Side-chain changes in an antibody Fv directed at an Hpt domain-containing protein from Hoeflea

The target was an Hpt domain-containing protein from Hoeflea, or possibly one domain of it: MANQMMNASKLEELPAEARERIETLRLLFIERSRGHLEQIQELLALRKLPGERGAADADLMTLAHSLVGTAGIFGFQALGEAAFRFENTVREEGYSEAEFASAMADLLDQIKAME

The starting binder was an antibody Fv with a heavy chain (HC) and a light chain (LC): VH: QVQLQESGPGLVKPSETLSLTCTVSGGSITSDDDSWGWIRQPPGKGLEWIGSIDDSGTTNYNPSLKSRVTISVDTSKNQFSLKMNSMTAADTAVYYCARIVETIIFGRLPRKNTIFDYWGQGTLVTVSS VL: QSALTQPPSVSGAPGQRVAISCTGSSANLGAGNSVHWYQQLPRTAPKLLIYGSKTRLSGVPDRFSGSQSGTSASLVITGLQPEDEADYFCQSYDNSINGGVFGTGTKVTVL

The predicted pose of the binder on its target:
């Protein structure tokens, strides 16, 4: 896991052009992560369909994995940790619906906090 | 494991009101974002959506039936119901209740899905003098 | 009173291919709303078969496939089996009624 946070003093050491590019990439990440919220909501609905839970949860795990890899880079460590916890929950055989709901609620809270 | 079962009279006289109840088991009728619907099928014919009610109590009705249809929920019994006034012979049909899963596909123009994933076994309602 | 249009019947011998068309309007399939397919065996309730135009519900054989383009959709059954004899209905969300609209139904007969 690449857990490298950009702090204020490290950003201030960069040339102005580099700081602008990093902020642009951060804003793009926020916009992409808001798009994940819509995808998650669709998958949460589809997982209700008979026999579709496994496929839907695999797709949710893939979305969470993508957040694990990038959130910490842009200073969203809590989001990355929630995504990692969710991914690990769904990866284990026999996870309960209570475990799923708890991890999903935490992940959704962190995504919404970016809005 | 959601299961639905219709109950109510199989015979209704012309001009009278049909009242059907759908009992839900293996899930809660107040579960987030579930909708519940009624569909009918005249003998040997196709399926016609009657209406639905969502978890907030908002109803949507087929415009052709709207003036005489009411769908309601009794959360204490985990049931939802259909009332249809002014029944005629044309209303003779098998009546189904169903769960509806709704999704929205986002893009330039949002698109909606209504997916009827669990159905009751159906109950025949005959309108006859 | 709107319905999606389907042929009343199609037939084929075991092992053959049959196709069921589903034609809608600008308020439903033409608006990009996905088609869903239901199988209704004799004297039973409909069962969801395919959702989202082409996604088979878990447990549905891969000889069933769906497609959608423009105002039309199709369900194809390859390798037709006797147990496929049933009525098949398409369905979509309809923007003009804010609810579901079903097809007229197609009886599949296995010869």
């Amino acid at each position: 896991m690449a857990n490298q946070m950009m702090n204020a003093s490290k950003l201030e050491e960069l040339p102005a052009e580099a700081r602008e590019r990093i902020e642009t990439l951060r804003l793009l990440f926020i916009e992409r992560s808001r798009g994940h919220l819509e995808q998650i909501q669709e998958l949460l609905a589809l997982r209700k369909l008979p026999g579709e839970r496994g496929a839907a949860d695999a797709d949710l795990m893939t979305l969470a994995h993508s957040l694990v890899g990038t959130a910490g880079i842009f200073g969203f460590q809590a989001l990355g940790e929630a995504a990692f916890r969710f991914e690990n929950t769904v990866r284990e055989e026999g996870y309960s619906e209570a475990e799923f709901a708890s991890a999903m609620a935490d992940l959704l809270d962190q995504i919404k906090a970016m809005e | 494991q959601v299961q639905l079962q219709e109950s109510g009279p199989g015979l209704v006289k012309p001009s009278e009101t049909l009242s059907l109840t759908c009992t839900v088991s293996g899930g809660s009728i107040t579960s987030d974002d579930d909708s519940w619907g009624w569909i009918r099928q005249p003998p040997g014919k196709g399926l016609e959506w009657i209406g639905s009610i969502d978890d907030s109590g908002t109803t949507n009705y087929n415009p052709s039936l709207k003036s005489r249809v009411t769908i309601s929920v009794d959360t204490s019994k985990n049931q939802f119901s259909l009332k249809m006034n002014s029944m005629t012979a044309a209303d003779t049909a098998v009546y189904y209740c169903a769960r509806i899963v709704e999704t929205i596909i986002f893009g330039r123009l949002p698109r909606k899905n209504t997916i009827f994933d669990y159905w009751g076994q159906g109950t025949l309602v005959t309108v006859s003098s | 009173q709107s319905a999606l249009t389907q042929p009343p019947s199609v037939s084929g011998a075991p092992g053959q291919r049959v196709a069921i068309s589903c034609t809608g309007s600008s308020a439903n399939l033409g608006a990009g709303n996905s088609v869903h397919w239901y199988q209704q065996l004799p004297r039973t309730a409909p069962k969801l078969l395919i959702y989202g135009s082409k996604t088979r519900l878990s447990g549905v054989p891969d000889r069933f496939s769906g497609s959608q383009s423009g105002t039309s959709a199709s369900l194809v059954i390859t390798g037709l089996q006797p147990e496929d004899e049933a009525d098949y209905f398409c369905q979509s969300y309809d923007n003009s009624i804010n609810g579901g609209v079903f097809g007229t139904g197609t009886k599949v007969t296995v010869l």

The site ran along a helical stretch of the target, from Glu38 to Lys48, and through a loop of Leu49, Pro50 and Gly51 to Glu52. The third HC binding loop lay along the helix and reached Leu49 and Pro50, the first HC loop met Lys48, and the LC covered the Glu52 end. Numbering is sequential along each chain, and residues without an HC or LC label belong to the target. Every structure and binding outcome here was computed, with nothing measured experimentally.

The first variant changed HC leucine 109 to arginine and HC threonine 114 to serine, and was expected to be a stronger binder than the starting design. Neither position, both in the third HC loop, held a steady target contact before or after, although HC Ile105 now rested against target Glu42. An indirect effect on loop shape was possible, as was attraction between arginine and the acidic helix, but neither change could be credited alone. Both were carried forward as the running best.

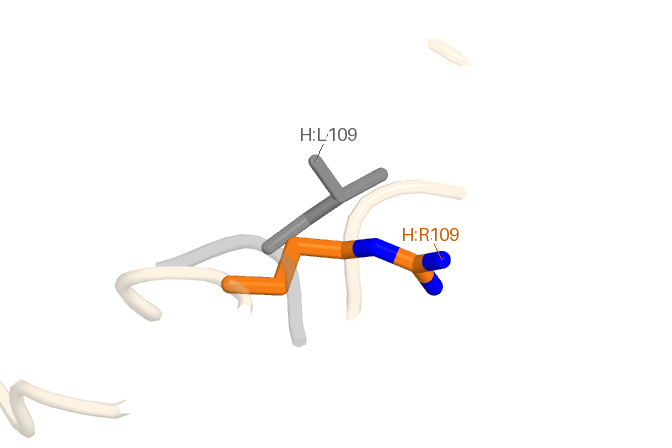
HC leucine 109 to arginine, with the old side chain gray and the new one orange; target residues, blue in these close-ups, are too distant to appear. Here and below, any dashes link polar atoms that lie close in one sampled model; the description keeps to bonds found in a majority of the models.

Changing HC phenylalanine 106 to valine made binding less likely, by the model. The ring had lain against target Glu38, and the variant could not be placed reliably on the target. The smaller valine may have covered less of the helix in this version of the loop. The change was not kept.

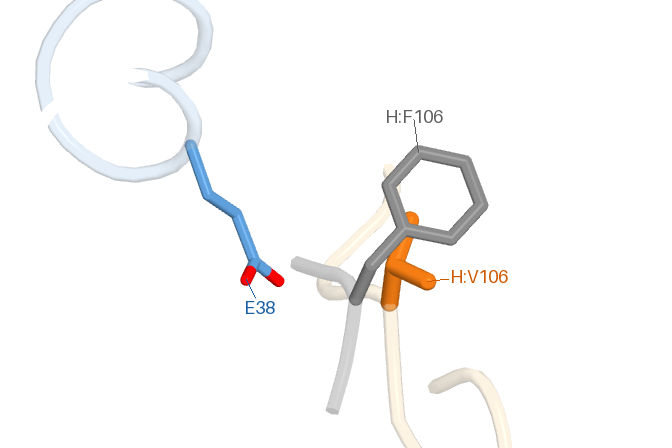
HC phenylalanine 106 to valine, beside target Glu38.

With HC arginine 99 changed to serine and LC tyrosine 51 to histidine, the Fv was expected to be a much weaker binder. HC Arg99 had hydrogen-bonded to the backbone of target Lys48. LC Tyr51, a framework residue, had pressed against Leu46, Leu49 and Glu52 and hydrogen-bonded to Glu52. No dependable binding arrangement emerged, perhaps because the shorter replacements could not reach these partners. Both were dropped.

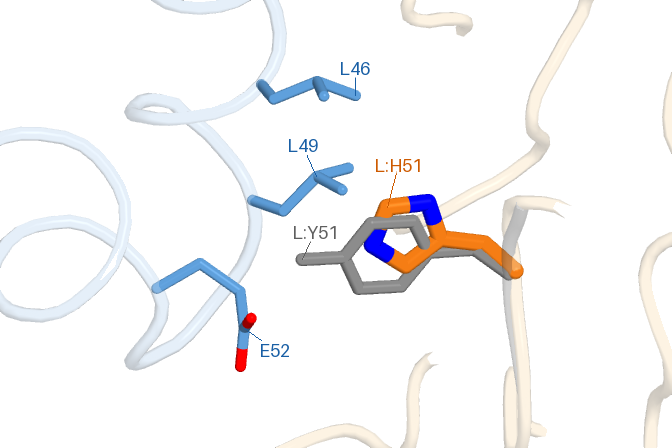
LC tyrosine 51 to histidine, overlaid on the earlier pose with target Leu46, Leu49 and Glu52.

Four HC changes came together next: aspartate 33 to glutamate, asparagine 113 to isoleucine, isoleucine 115 to valine and tyrosine 118 to histidine. By the model, this variant was far less likely to bind. HC Asp33 had only grazed Lys48, and HC Asn113 had no stable partner, whereas HC Ile115 and HC Tyr118 had covered Leu49 and Pro50, respectively. Shrinking those two side chains may have loosened the hold on the target loop, but the variant's position was too uncertain to tell. The running best stood.

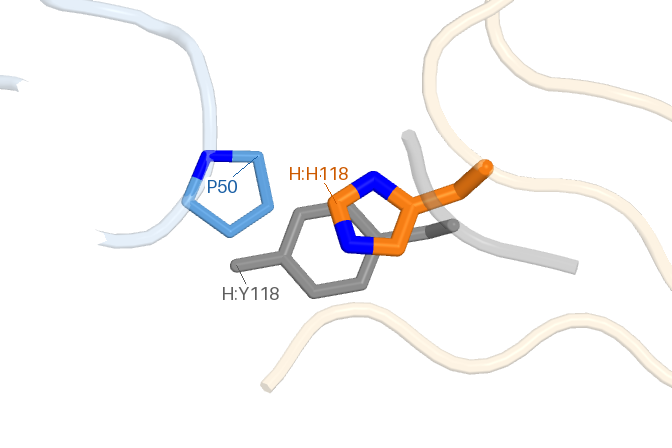
HC tyrosine 118 to histidine, next to target Pro50.

LC tyrosine 51 to lysine, made alone, gave what was expected to be a much weaker binder. Lysine could in principle pair with target Glu52, but its flexible chain lacks the broad face that tyrosine had set against Leu46 and Leu49. The model found no reliable placement, suggesting that a complementary charge could not replace the ring and its hydroxyl. Tyrosine was retained.

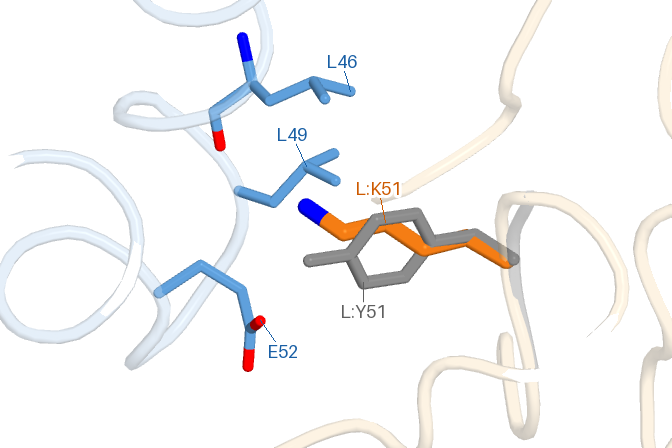
LC tyrosine 51 to lysine, overlaid on the earlier pose with target Leu46, Leu49 and Glu52.

A variant changing HC glycine 107 to leucine and LC serine 58 to aspartate was much less likely to bind, by the model. HC Gly107 had brushed Glu38, while LC Ser58 had sat against Gly51 and formed a backbone hydrogen bond with Glu52. The new complex was poorly defined. Leucine may have restricted the HC loop, or aspartate may have been repelled by Glu52. Neither was adopted.

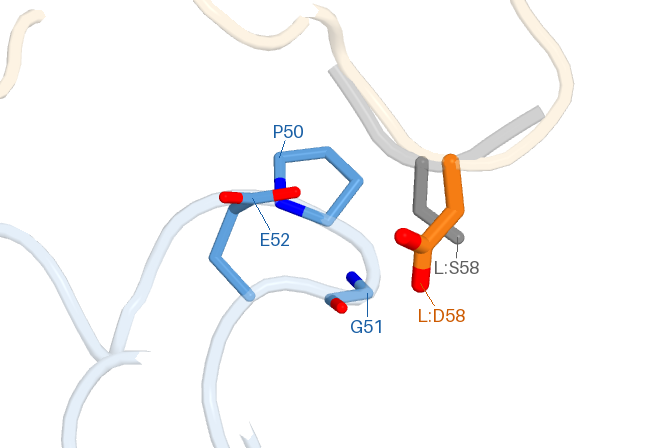
LC serine 58 to aspartate, overlaid on the earlier pose with target Pro50, Gly51 and Glu52.

HC aspartate 34 to phenylalanine, HC isoleucine 105 to alanine, LC tyrosine 51 to arginine and LC arginine 56 to lysine together yielded a far weaker expected binder. The set removed the carboxylate that formed a salt bridge with Lys48, trimmed the side chain lying on Glu42 and replaced the ring over the target leucines. LC Arg56 had made only marginal contact with Glu52. With no trustworthy pose, these effects could not be separated, and the set was discarded.

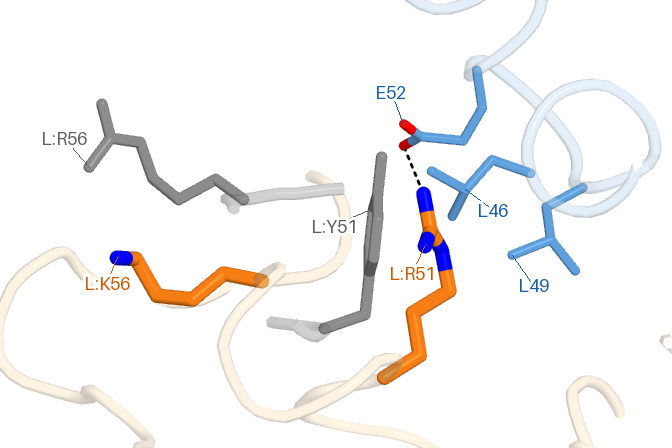
LC tyrosine 51 to arginine and LC arginine 56 to lysine, with target Leu46, Leu49 and Glu52.

Another variant changed HC aspartate 33 to asparagine, HC aspartate 34 to glycine, HC aspartate 117 to threonine and LC tyrosine 51 to aspartate. Binding became far less likely, by the model. The first two changes removed negative charge near Lys48, and the third altered a residue that had lain against Leu49 and Pro50. The fourth put an acid where tyrosine had met the leucines and Glu52, probably a poor match for both. The Fv found no clear position, and none of the changes was kept.

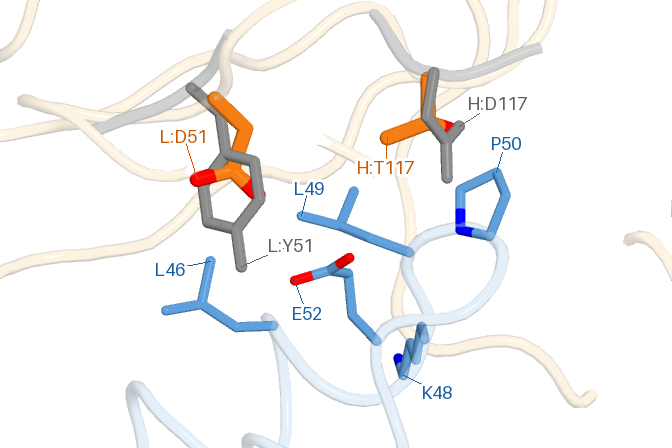
LC tyrosine 51 to aspartate and HC aspartate 117 to threonine, overlaid on the earlier pose with target Leu46, Lys48, Leu49, Pro50 and Glu52.

When HC phenylalanine 106 was changed to tyrosine, the result was expected to be a weaker binder. Tyrosine preserved the ring that had met Glu38 and added only a hydroxyl, yet the predicted placement became unreliable. The contacts did not explain this, and the running best was unchanged.

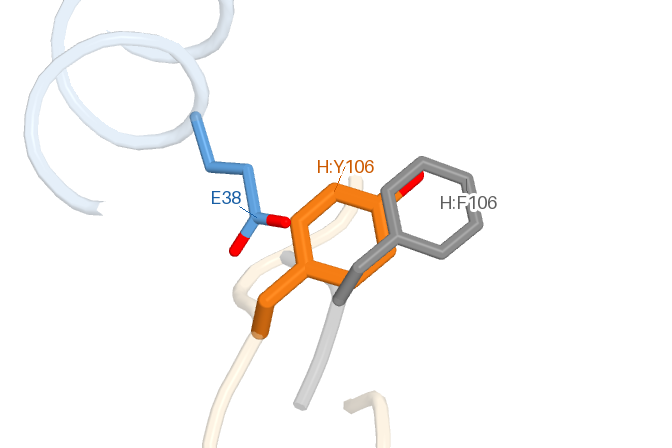
HC phenylalanine 106 to tyrosine, beside target Glu38.

Combining HC aspartate 34 to valine, HC threonine 103 to methionine, HC tyrosine 118 to arginine and LC leucine 57 to valine made the Fv much less likely to bind, by the model. Valine could not preserve the salt bridge to Lys48, and methionine may have crowded the spot where HC Thr103 had met Glu42 and Leu46. HC Tyr118 and LC Leu57 had rested on Pro50 and Glu52, respectively. No convincing complex formed, and the variant was set aside.

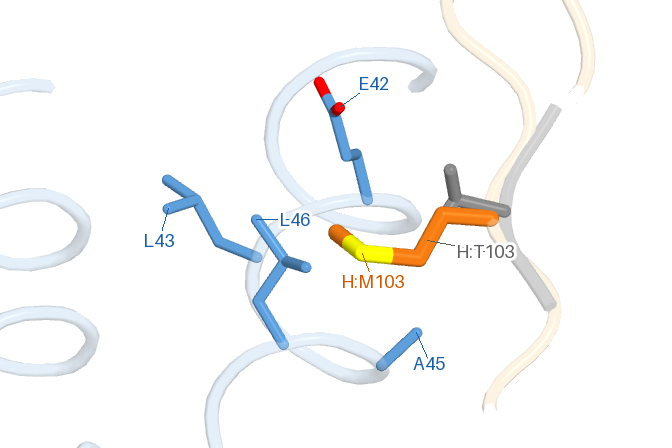
HC threonine 103 to methionine, overlaid on the earlier pose with target Glu42, Leu43, Ala45 and Leu46.

HC asparagine 113 to isoleucine, this time alone, was expected to give a much stronger binder. Asparagine had held no lasting contact, whereas isoleucine packed against target Glu42, plausibly using the nonpolar stem of the glutamate. HC Ile105 also gained contact with Glu38 and Gln41, and HC Phe106 formed a backbone hydrogen bond with Gln41, suggesting that the loop had settled more closely on the helix. This became the running best, showing that the earlier four-change variant had concealed a useful change.

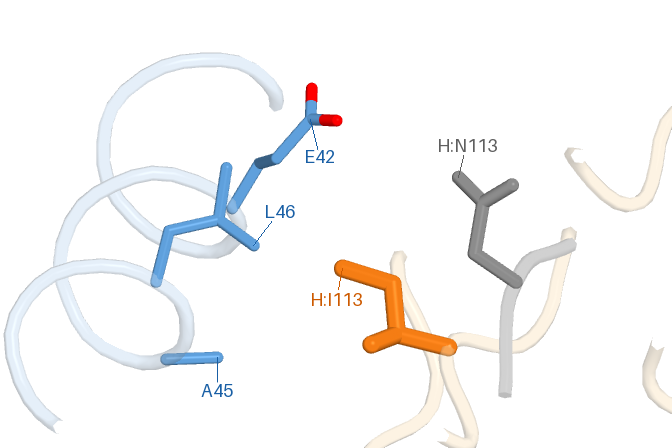
HC asparagine 113 to isoleucine, with target Glu42, Ala45 and Leu46.

The next variant changed HC isoleucine 105 to valine, HC glycine 107 to leucine, LC tyrosine 51 to histidine and LC leucine 57 to aspartate, and was expected to be a far weaker binder. It shortened the side chain spanning Glu38, Gln41 and Glu42, added bulk near Glu38, replaced the tyrosine over the leucines and put an acid at a position that had touched Glu52. Any of these could have contributed, since the pose was unresolved. None was carried forward.

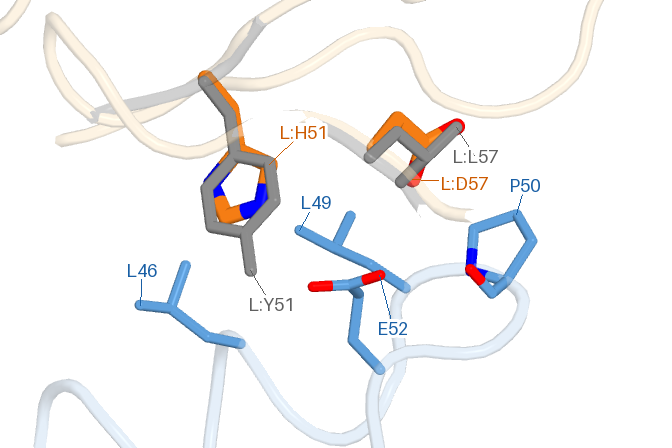
LC tyrosine 51 to histidine and LC leucine 57 to aspartate, overlaid on the earlier pose with target Leu46, Leu49, Pro50 and Glu52.

Changing HC phenylalanine 106 to arginine and LC serine 58 to asparagine left the Fv less likely to bind, by the model. Both positions kept their backbone hydrogen bonds, to Gln41 and Glu52 respectively, but asparagine lost the contact that serine had made with Gly51. A small residue may fit that turn better, although the arginine could also have been responsible. The pair was not kept.

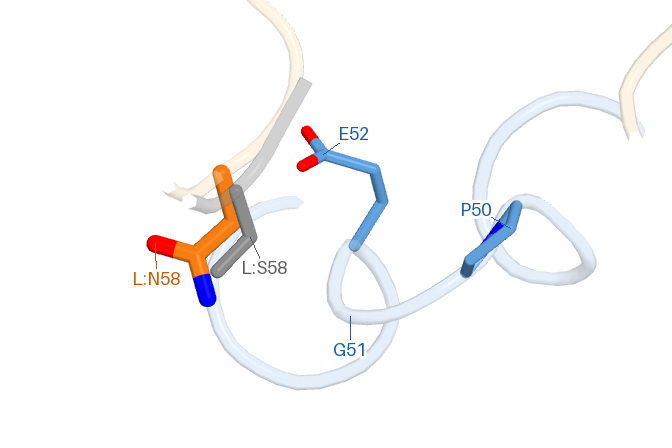
LC serine 58 to asparagine, with target Pro50, Gly51 and Glu52.

A set of HC changes, threonine 30 to serine, isoleucine 104 to glutamate, phenylalanine 106 to valine and lysine 112 to arginine, produced an expected stronger binder. HC positions 30 and 112 still had no steady target contact, HC Glu104 skimmed Gln41 as isoleucine had, and HC Val106 kept the backbone hydrogen bond to Gln41. The gain in contacts came at unchanged HC Arg111, which formed a salt bridge with Glu38. Valine may have been tolerated here because the position now bonded through its backbone. No single change could be credited, and all four entered the running best.

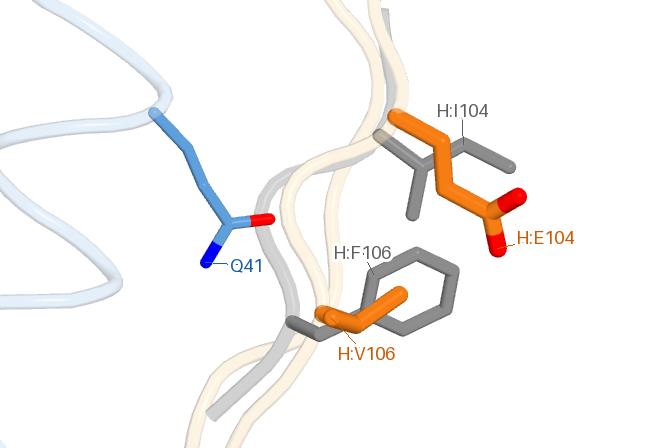
HC phenylalanine 106 to valine and HC isoleucine 104 to glutamate, near target Gln41.

With HC arginine 111 to phenylalanine, HC aspartate 117 to alanine, HC tyrosine 118 to arginine and LC tyrosine 51 to asparagine, the model made binding far less likely. Phenylalanine touched Glu38 but could not reproduce the arginine's salt bridges to Glu38 and Glu42. HC positions 117 and 118 lost Pro50, and LC Asn51 bonded to the Glu42 backbone in place of the tyrosine's contacts. The Fv shifted, and new contacts with Gln41, Glu42 and Leu46 apparently did not offset these losses or the broken bonds from HC Asp32 and HC Asp34 to Lys48. The running best remained.

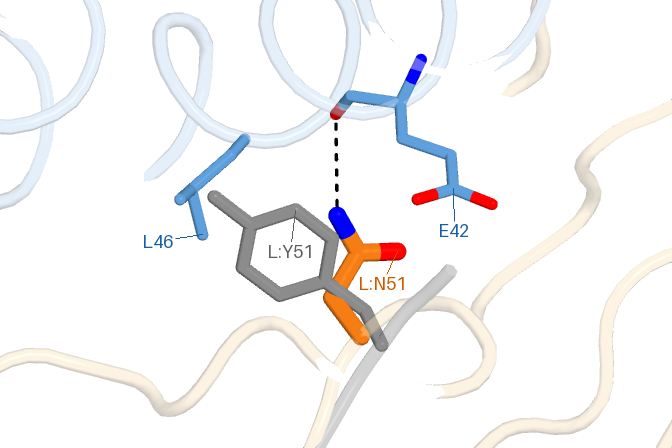
LC tyrosine 51 to asparagine, with the old binder overlaid on the new pose near target Glu42 and Leu46.

A much weaker binder was expected after changing HC aspartate 32 to glutamine, HC arginine 99 to glutamate, HC isoleucine 113 to lysine and HC tyrosine 118 to tryptophan. The first two residues had hydrogen-bonded with Lys48, and glutamate could not donate a hydrogen bond to its backbone as arginine had. Lysine replaced the nonpolar contact on Glu42, and tryptophan may have been too large beside Pro50. The model could not position this variant with confidence, and it was dropped.

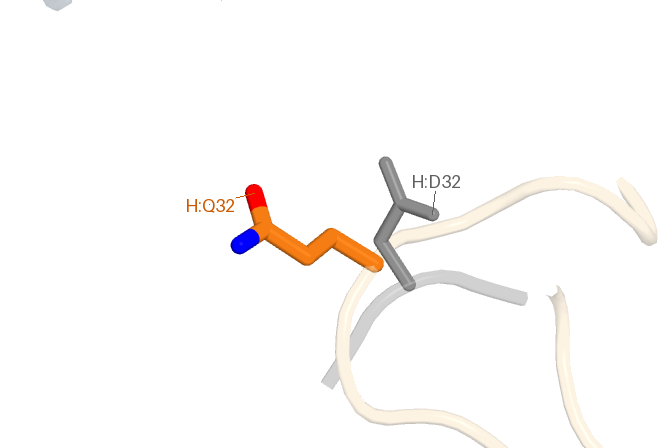
HC aspartate 32 to glutamine, with no target residue near enough to be drawn.

HC glutamate 104 to leucine, HC isoleucine 113 to phenylalanine, HC aspartate 117 to glycine and LC tyrosine 51 to arginine gave a variant far less likely to bind, by the model. HC Leu104 remained peripheral, and HC Phe113 extended its contact from Glu42 to Ala45 and Leu46. However, HC Gly117 scarcely reached Leu49 and Pro50, LC Arg51 retained only Leu46, and HC Arg99 lost its bond to Lys48. Neighbors made new contacts with Lys48, Leu49 and Glu52, but these seemingly could not restore the fit around the target loop. The changes were not kept.

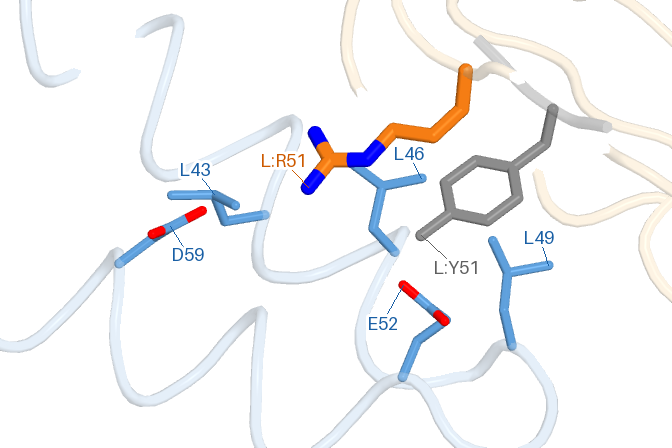
LC tyrosine 51 to arginine, with target Leu43, Leu46, Leu49, Glu52 and Asp59.

The best design overall carried HC Ser30, Glu104, Val106, Arg109, Arg112, Ile113 and Ser114, all on the heavy chain. It was expected to be a much stronger binder than the start, with moderate confidence in the predicted interface.

Its sequence was: VH: QVQLQESGPGLVKPSETLSLTCTVSGGSISSDDDSWGWIRQPPGKGLEWIGSIDDSGTTNYNPSLKSRVTISVDTSKNQFSLKMNSMTAADTAVYYCARIVETEIVGRRPRRISIFDYWGQGTLVTVSS VL: QSALTQPPSVSGAPGQRVAISCTGSSANLGAGNSVHWYQQLPRTAPKLLIYGSKTRLSGVPDRFSGSQSGTSASLVITGLQPEDEADYFCQSYDNSINGGVFGTGTKVTVL

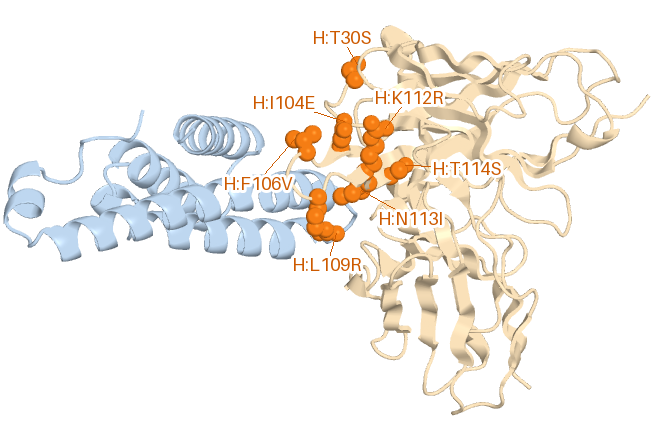
The whole final complex, with the target pale blue, the binder pale orange and side chains that differ from the start as orange spheres.

The predictions favored nonpolar packing and positive charge along the target's acidic helix. Isoleucine at HC 113, against Glu42, was the only improvement traced to a single change. HC Ile105 covered Glu38, Gln41 and Glu42, and HC Val101 and HC Thr103 met Ala45. HC Arg111 paired with Glu38 and Glu42, and HC Arg108 with Glu31. HC Val106 bonded to Gln41 and HC Arg109 to Glu38 through backbone hydrogen bonds, and the side chain tolerated at HC 106 appeared to depend on the surrounding loop.

At the other end, the predictions favored keeping the original contacts. LC position 51 suited tyrosine, with a ring for Leu46 and Leu49 and a hydrogen bond to Glu52; every variant replacing it was expected to bind much more weakly. Target Lys48 was held by an acid at HC 34, a hydrogen-bond donor at HC 99 and a backbone bond with HC Asp32. HC Ile115, HC Asp117 and HC Tyr118 enclosed Leu49 and Pro50, while a small LC Ser58 fitted against Gly51. On the weaker evidence of combined changes, the predictions argued against removing the partners of Lys48, reducing the cover over Leu49 and Pro50, replacing HC Gly107 with a bulky residue, or placing acids beside Glu52.